Sequence changes in a minibinder for a SecDF P1 head subdomain protein

Our target is a SecDF P1 head subdomain domain-containing protein from Pedobacter.

Target sequence: MKALVNTILILIISFGNALSDVPKNKLQSGWYLITDNKTSTSIKLNKSDKVYMIEKEIFISVKSIAHMEVAMERYGNRNNPILNFTLDSDASSKLGSLSSGFNTNRQMGLIINNKLIQVVTIFGEFSGNKISLAGKFTKEELLKLKTSIEDEKH

Starting binder: GIDFSPLTTESALELVDKYPDRAEYQNNLEKGKAAILIHSEDGKTAHAFIVDKDTDEVVDKKLLKF

Folding the sequences together gives this model.
């Protein structure tokens, strides 16, 4: 009885260590398409209880960002900080195809440093070659995100 | 209060204040437009209120399904 209990405990610890080596590999930073496929990778939205499933392959890498700008955007009588991403031509084409085709009502998640920063809804045609990060961010938070992305890109 | 058919950007923003955890801003639509989205609690749908950036009027409303 005691020997069997000790054996089971050792096996549980060994399996726990193997299973607790959940990926030390960093997800490549960028936009991933959201999916309802339950066998896909799950990730929790930062500062939220919401969990999303993401496609394995990155959709648009942060390396495809040609320019980033923190700006103030006015909505009615409100003035909100936003982070604008200008994409290179290849990424712009991918986004345009997604937004104008039969893939309307899709979502993509921005992942930076293994954190899902925001989920963006894609519907209708996006204007030009840009994505904006807007909403619940302060200007200081957006500047820190911009710096993080610059460091990853070089 | 907040109605289900806001006519202005400001009244759509009142919905954002009421449902801050279900709100989304979209700035990169067609030229001169933005959207304010209010997601359903289960995340399966969203109401998108398309606003004109110059006039601050809601010019369209869509129900999105995911």
């Amino acid at each position: 009885m005691k020997a069997l209990v000790n054996t089971i405990l050792i096996l549980i610890i060994s399996f726990g260590n193997a299973l607790s080596d959940v990926p030390k590999n960093k997800l490549q930073s960028g936009w991933y398409l959201i999916t309802d496929n339950k066998t896909s990778t799950s990730i929790k939205l930062n500062k939220s209880d919401k969990v999303y499933m993401i496609e394995k392959e990155i959709f648009i890498s942060v390396k495809s960002i040609a320019h980033m700008e923190v700006a103030m955007e006015r909505y009615g009588n409100r003035n909100n900080p936003i982070l604008n991403f200008t994409l290179d031509s290849d990424a712009s084409s991918k986004l345009g195809s997604l937004s104008s085709g039969f893939n309307t009502n899709r979502q993509m998640g921005l992942i930076i440093n293994n954190k899902l920063i925001q989920v963006v809804t894609i519907f209708g045609e996006f204007s030009g070659n840009k994505i904006s990060l807007a909403g619940k961010f302060t200007k200081e938070e957006l500047l820190k995100l911009k710096t993080s992305i610059e460091d990853e890109k070089h | 209060g907040i109605d289900f058919s806001p006519l202005t950007t400001e009244s759509a923003l009142e919905l954002v204040d009421k449902y801050p955890d279900r709100a989304e801003y979209q700035n990169n639509l067609e030229k001169g437009k933005a959207a304010i989205l209010i997601h359903s609690e289960d995340g399966k749908t969203a109401h998108a209120f398309i606003v004109d950036k110059d006039t601050d009027e809601v010019v369209d409303k869509k129900l999105l399904k995911f």

Every structure here, and every verdict on whether a mutation strengthens, weakens or preserves binding, is computed rather than measured.

We begin by giving the binder P20→L, and it is now predicted to bind far less readily. The binder's P20 sits in a loop and only grazes target K136. With leucine, the model cannot place the binder reliably. Proline restricts the backbone, so it may hold this loop in shape, though the contacts alone do not explain the loss. The starting design remains the parent, the best design so far and the one we mutate next.

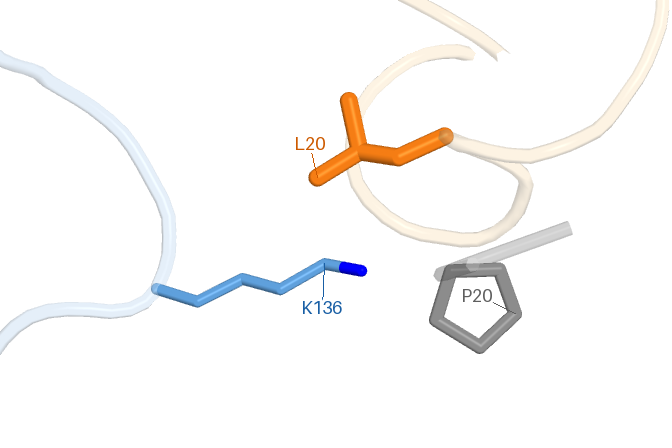
P20→L laid onto the parent's pose near target K136, with the old side chain gray, the new one orange and target residues blue. Each close-up shows one of several predicted models, with close polar atoms joined by dashes; only those that persist from model to model count as bonds in the text.

By the model's reckoning, the K65→L variant is about as good a binder as the parent. Lysine, in the binder's fourth strand, just brushes target N105, while leucine hydrogen-bonds to it through the backbone. Such a bond needs no particular side chain, and it brings no clear gain. We keep the lysine.

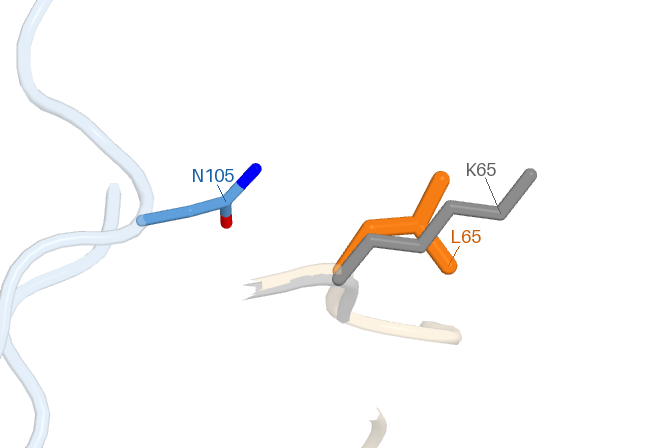
K65→L beside target N105.

The next step is Q26→N, a predicted improvement on the parent. In the binder's first strand, glutamine hydrogen-bonds to the backbone of target T121 and rests against target F123 and F126. Asparagine, one carbon shorter, keeps the bond and gives up that packing in this model. Meanwhile, binder N28 gains a hydrogen bond to the backbone of target S132. Perhaps the shorter amide lets the neighbouring loop settle more comfortably. This variant becomes the parent.

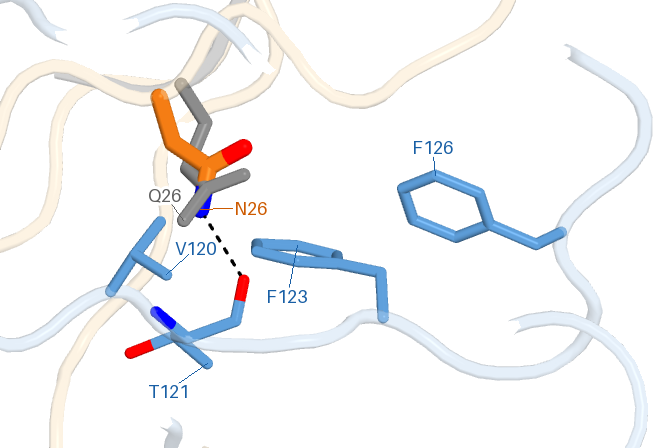
Q26→N with target V120, T121, F123 and F126.

For the E10→Q variant, the computed affinity holds steady. Glutamate, on the binder's first helix, lies against target G76 and N77 and hydrogen-bonds to the N77 backbone. Glutamine keeps that bond and adds one to the N77 side chain, but loses the packing. The negative charge seems dispensable, and the parent stays.

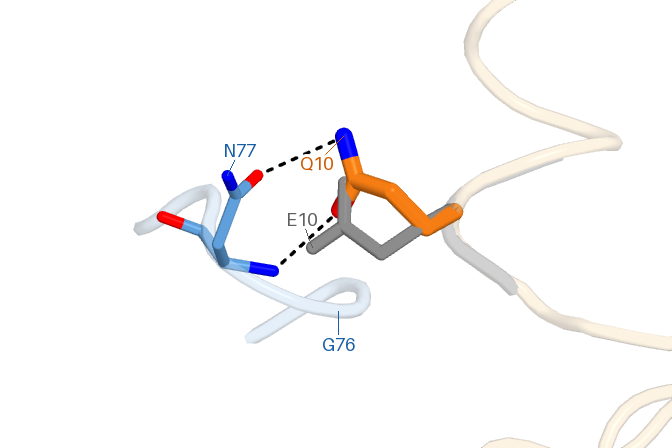
E10→Q next to target G76 and N77.

According to the prediction, T9→Y + N28→E makes the binder no better or worse at holding the target. On the binder's helix, tyrosine covers target Y75 and G76 just as threonine does. At binder position 28, glutamate retains the bond to the backbone of target S132 and the contact with I131, trading F126 for V120 and I122. Binder N27 loses its packing against target Y75. These exchanges may simply balance, and we take neither mutation forward.

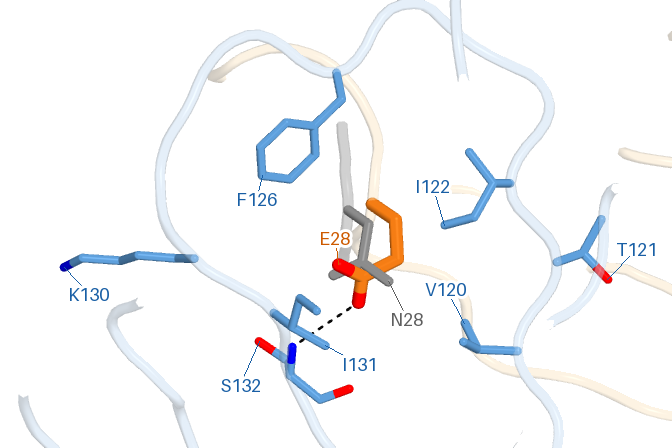
N28→E among target V120, T121, I122, F126, K130, I131 and S132.

The modelled interaction between the target and the L64→I variant is essentially unaffected. Both side chains, on the binder's fourth strand, touch target N105 and F123, although binder E10 slips off target G76 in the variant. Either branched hydrocarbon appears to suit this spot, so leucine stays.

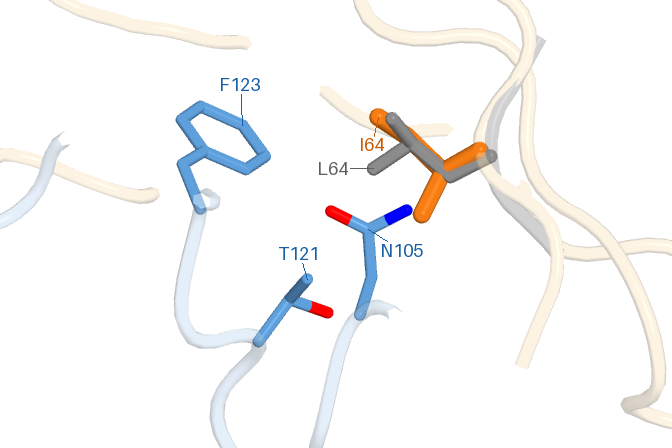
L64→I with target N105, T121 and F123.

With E10→N + D56→E, the binder is expected to bind about as before. Asparagine reproduces the contacts of binder E10 with target G76 and N77. In the binder's fourth strand, the longer glutamate preserves the salt bridge to target R74 and also reaches G76, touching it and bonding to its backbone. The extra reach earns nothing evident in this pair, and the parent is unchanged.

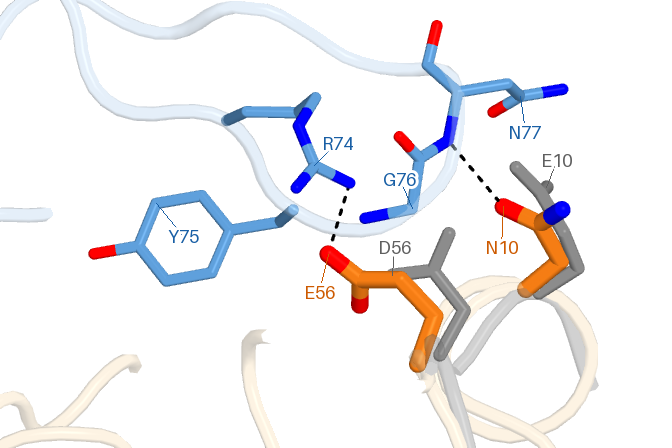
E10→N + D56→E alongside target R74, Y75, G76 and N77.

The model rates E24→L + A35→F a far weaker binder than the parent. Binder E24, in the first strand, lies against target V120 and T121 and hydrogen-bonds to both the backbone and side chain of T121. Leucine's side chain cannot form hydrogen bonds, and it ends up against target Q118 and V119. In the binder's second strand, phenylalanine meets target F123, as alanine does. The whole pose shifts, and binder D21 loses its bond to target K50. New links from binder E10 to target R78 and binder N27 to target E73 do not make up the difference. The lost T121 bonds or the added bulk could be responsible, and we discard both mutations.

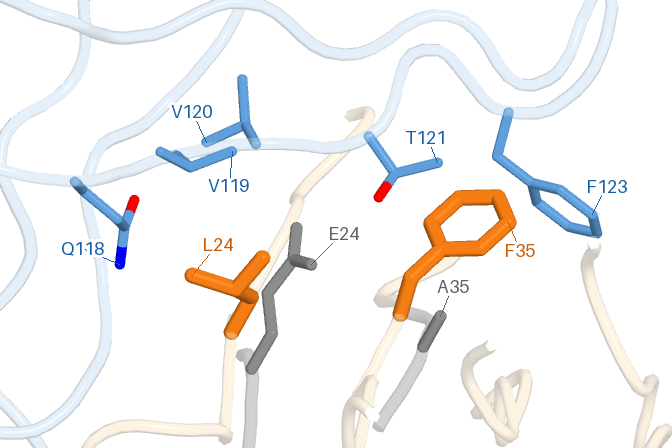
E24→L + A35→F with target Q118, V119, V120, T121 and F123.

Next comes K65→Y, with no predicted change from the parent. In the current parent, binder K65 uses its backbone to bond with target N105. Tyrosine keeps the backbone-to-backbone bond, though not the other link to that residue. As with leucine, the side chain seems to matter little, and we leave it as lysine.

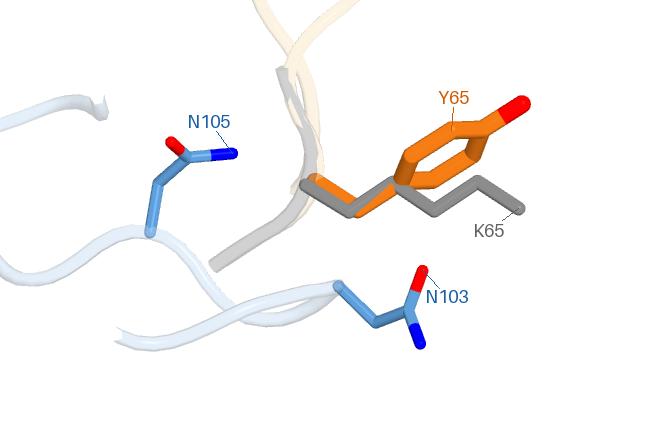
K65→Y near target N103 and N105.

For N28→Q, the predicted affinity stays about level. The longer amide in this binder loop still touches target F126, but leaves I131 and moves its hydrogen bond from the S132 backbone to that of T121. One backbone partner can apparently stand in for another, so the S132 bond looks replaceable. We retain asparagine.

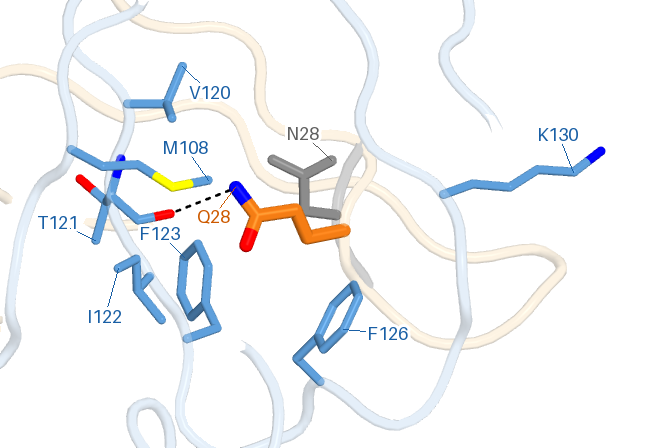
N28→Q among target M108, V120, T121, I122, F123, F126 and K130.

The prediction has L13→F making the binder worse at holding the target. Leucine, on the binder's first helix, nestles against target Y75 and R78, and phenylalanine does too. Around it, however, binder E10 leaves target G76 and N77 for a salt bridge with R78, while binder N27 and K53 pick up target E73 and Y75, respectively. The larger, rigid ring may seat the helix less well despite these new contacts. Leucine stays.

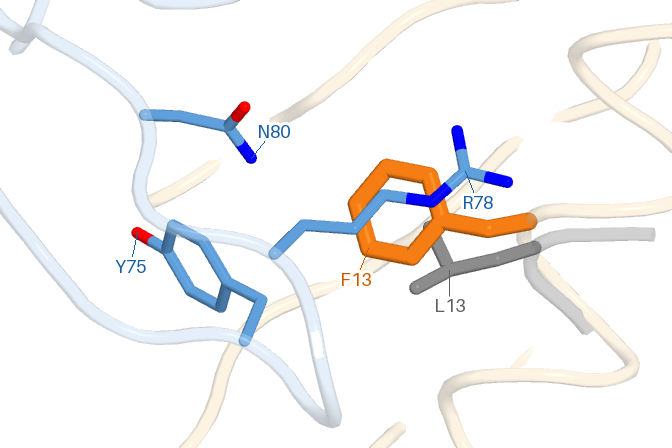
L13→F with target Y75, R78 and N80.

The computed interaction between the target and the E10→K variant is much the same as the parent's. Lysine reverses the charge and makes no lasting contact with the target, giving up G76 and N77. Together with the amides we saw earlier, this suggests that binder position 10 contributes little. We keep the parent.

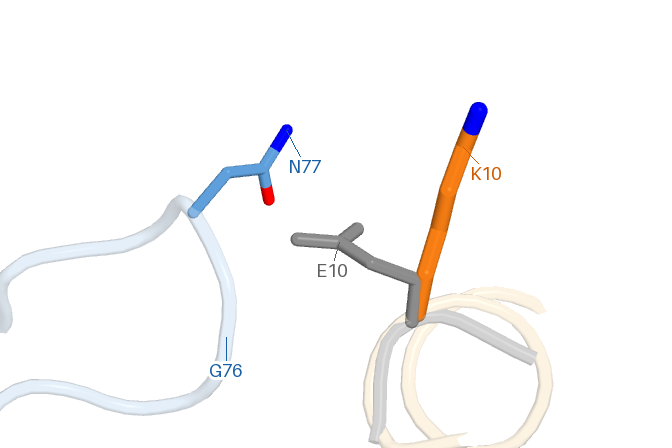
E10→K near target G76 and N77.

Carrying L29→R, the binder is predicted to bind about as readily as before. Leucine in this binder loop leans on target F123. Arginine's long stem does likewise, and the residue adds a hydrogen bond to the F123 backbone. Binder K62 also reaches that ring, but binder E10 loses its packing on target G76 and N77, and binder N28 leaves target I131. Gains and losses plausibly cancel, and the mutation is not carried forward.

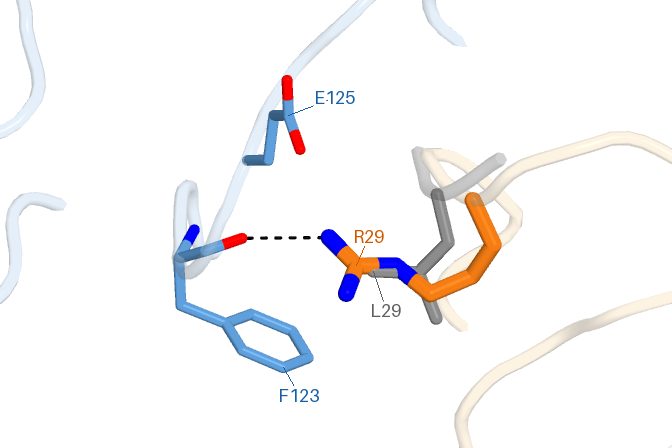
L29→R beside target F123 and E125.

In the model's estimate, L13→I + E24→L is a far weaker binder than the parent. No trustworthy arrangement of the complex emerges, so we have no new contacts to read. The pair alters the binder's fit against target Y75 and R78 and removes the glutamate that bonds to target T121. Leucine at 24 again accompanies a large loss, but isoleucine may share the blame. The parent stands.

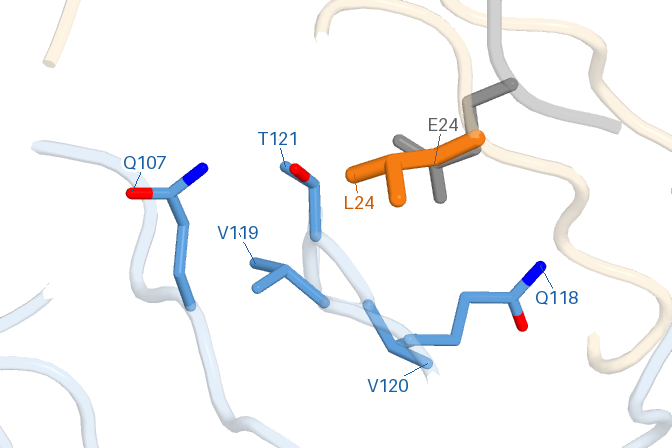
E24→L with target Q107, Q118, V119, V120 and T121.

Now we take E24→K + L37→G, a large predicted regression from the parent. Lysine touches target V119, and the bonds to T121 are gone. Binder L37, in the second strand, covers target T121 and F123, whereas glycine makes no persistent contact and may also loosen the strand. Binder D21 loses target K50 and binder Y25 leaves target Y75, while the E10 and N27 links to target R78 and E73 reappear. Both mutations strip contacts from T121, so we cannot apportion the damage, and we keep neither.

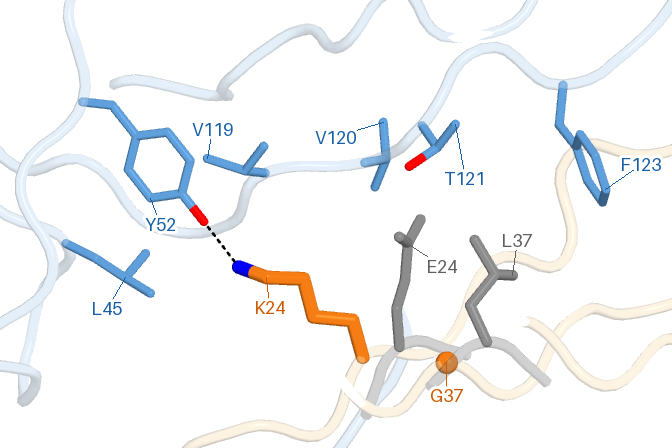
E24→K + L37→G with target L45, Y52, V119, V120, T121 and F123.

For the I36→F + K65→F variant, the computed affinity improves. Isoleucine, in the binder's second strand, has no stable contact with the target, but phenylalanine reaches target Y75. Binder F65 keeps the backbone-to-backbone bond with target N105. Binder D17 gains a salt bridge to target K136, and binder E10 trades target G76 and N77 for one with R78. Since leucine and tyrosine at 65 change little, the new aromatic contact at 36 is the likelier cause, although no variant tests it alone. Both mutations are kept.

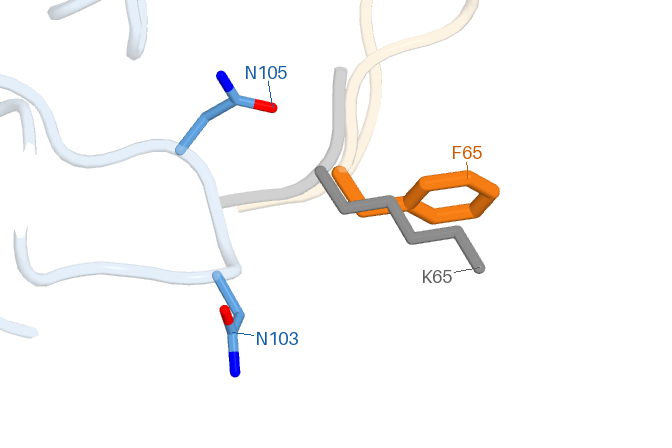
K65→F near target N103 and N105.

That gives us the best design overall, Q26→N + I36→F + K65→F, predicted to bind far better than the start and with a confidently modelled interface.

Final binder: GIDFSPLTTESALELVDKYPDRAEYNNNLEKGKAAFLIHSEDGKTAHAFIVDKDTDEVVDKKLLFF

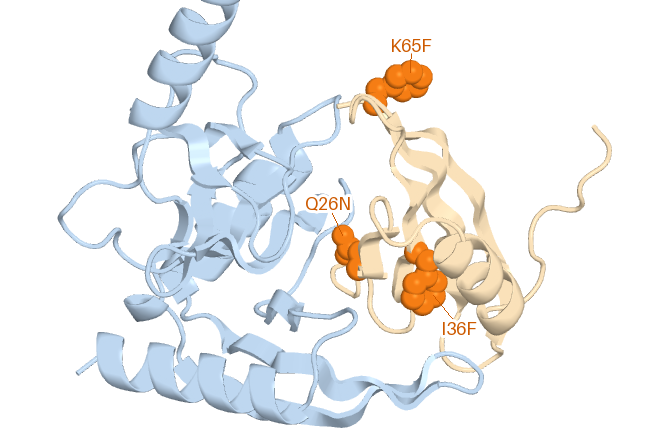
The final complex, with the target pale blue, the binder pale orange and side chains that differ from the start as orange spheres.

So what does this target want? Along its T121 and F123, the predictions favor a binder with hydrogen-bonding groups backed by nonpolar side chains: glutamate at 24, the short amide of asparagine at 26, and L37, I50 and a branched residue at 64 around the F123 ring. Around target Y75, they favor leucine at binder position 13 and probably an aromatic ring at 36, alongside Y25. At the edges, binder D17 and D56 offer acids to target R78, K136 and R74, and binder K53 pairs with target E73, though the need for those charges is untested.

Binder positions 10, 28, 29 and 65 tolerate the alternatives tried, and an extra hydrogen bond there is no guarantee of stronger predicted binding. The predictions argue against leucine in place of the binder's P20 and against phenylalanine at 13. They also argue against giving up E24, since every variant lacking it fares far worse, though always in the company of a second mutation.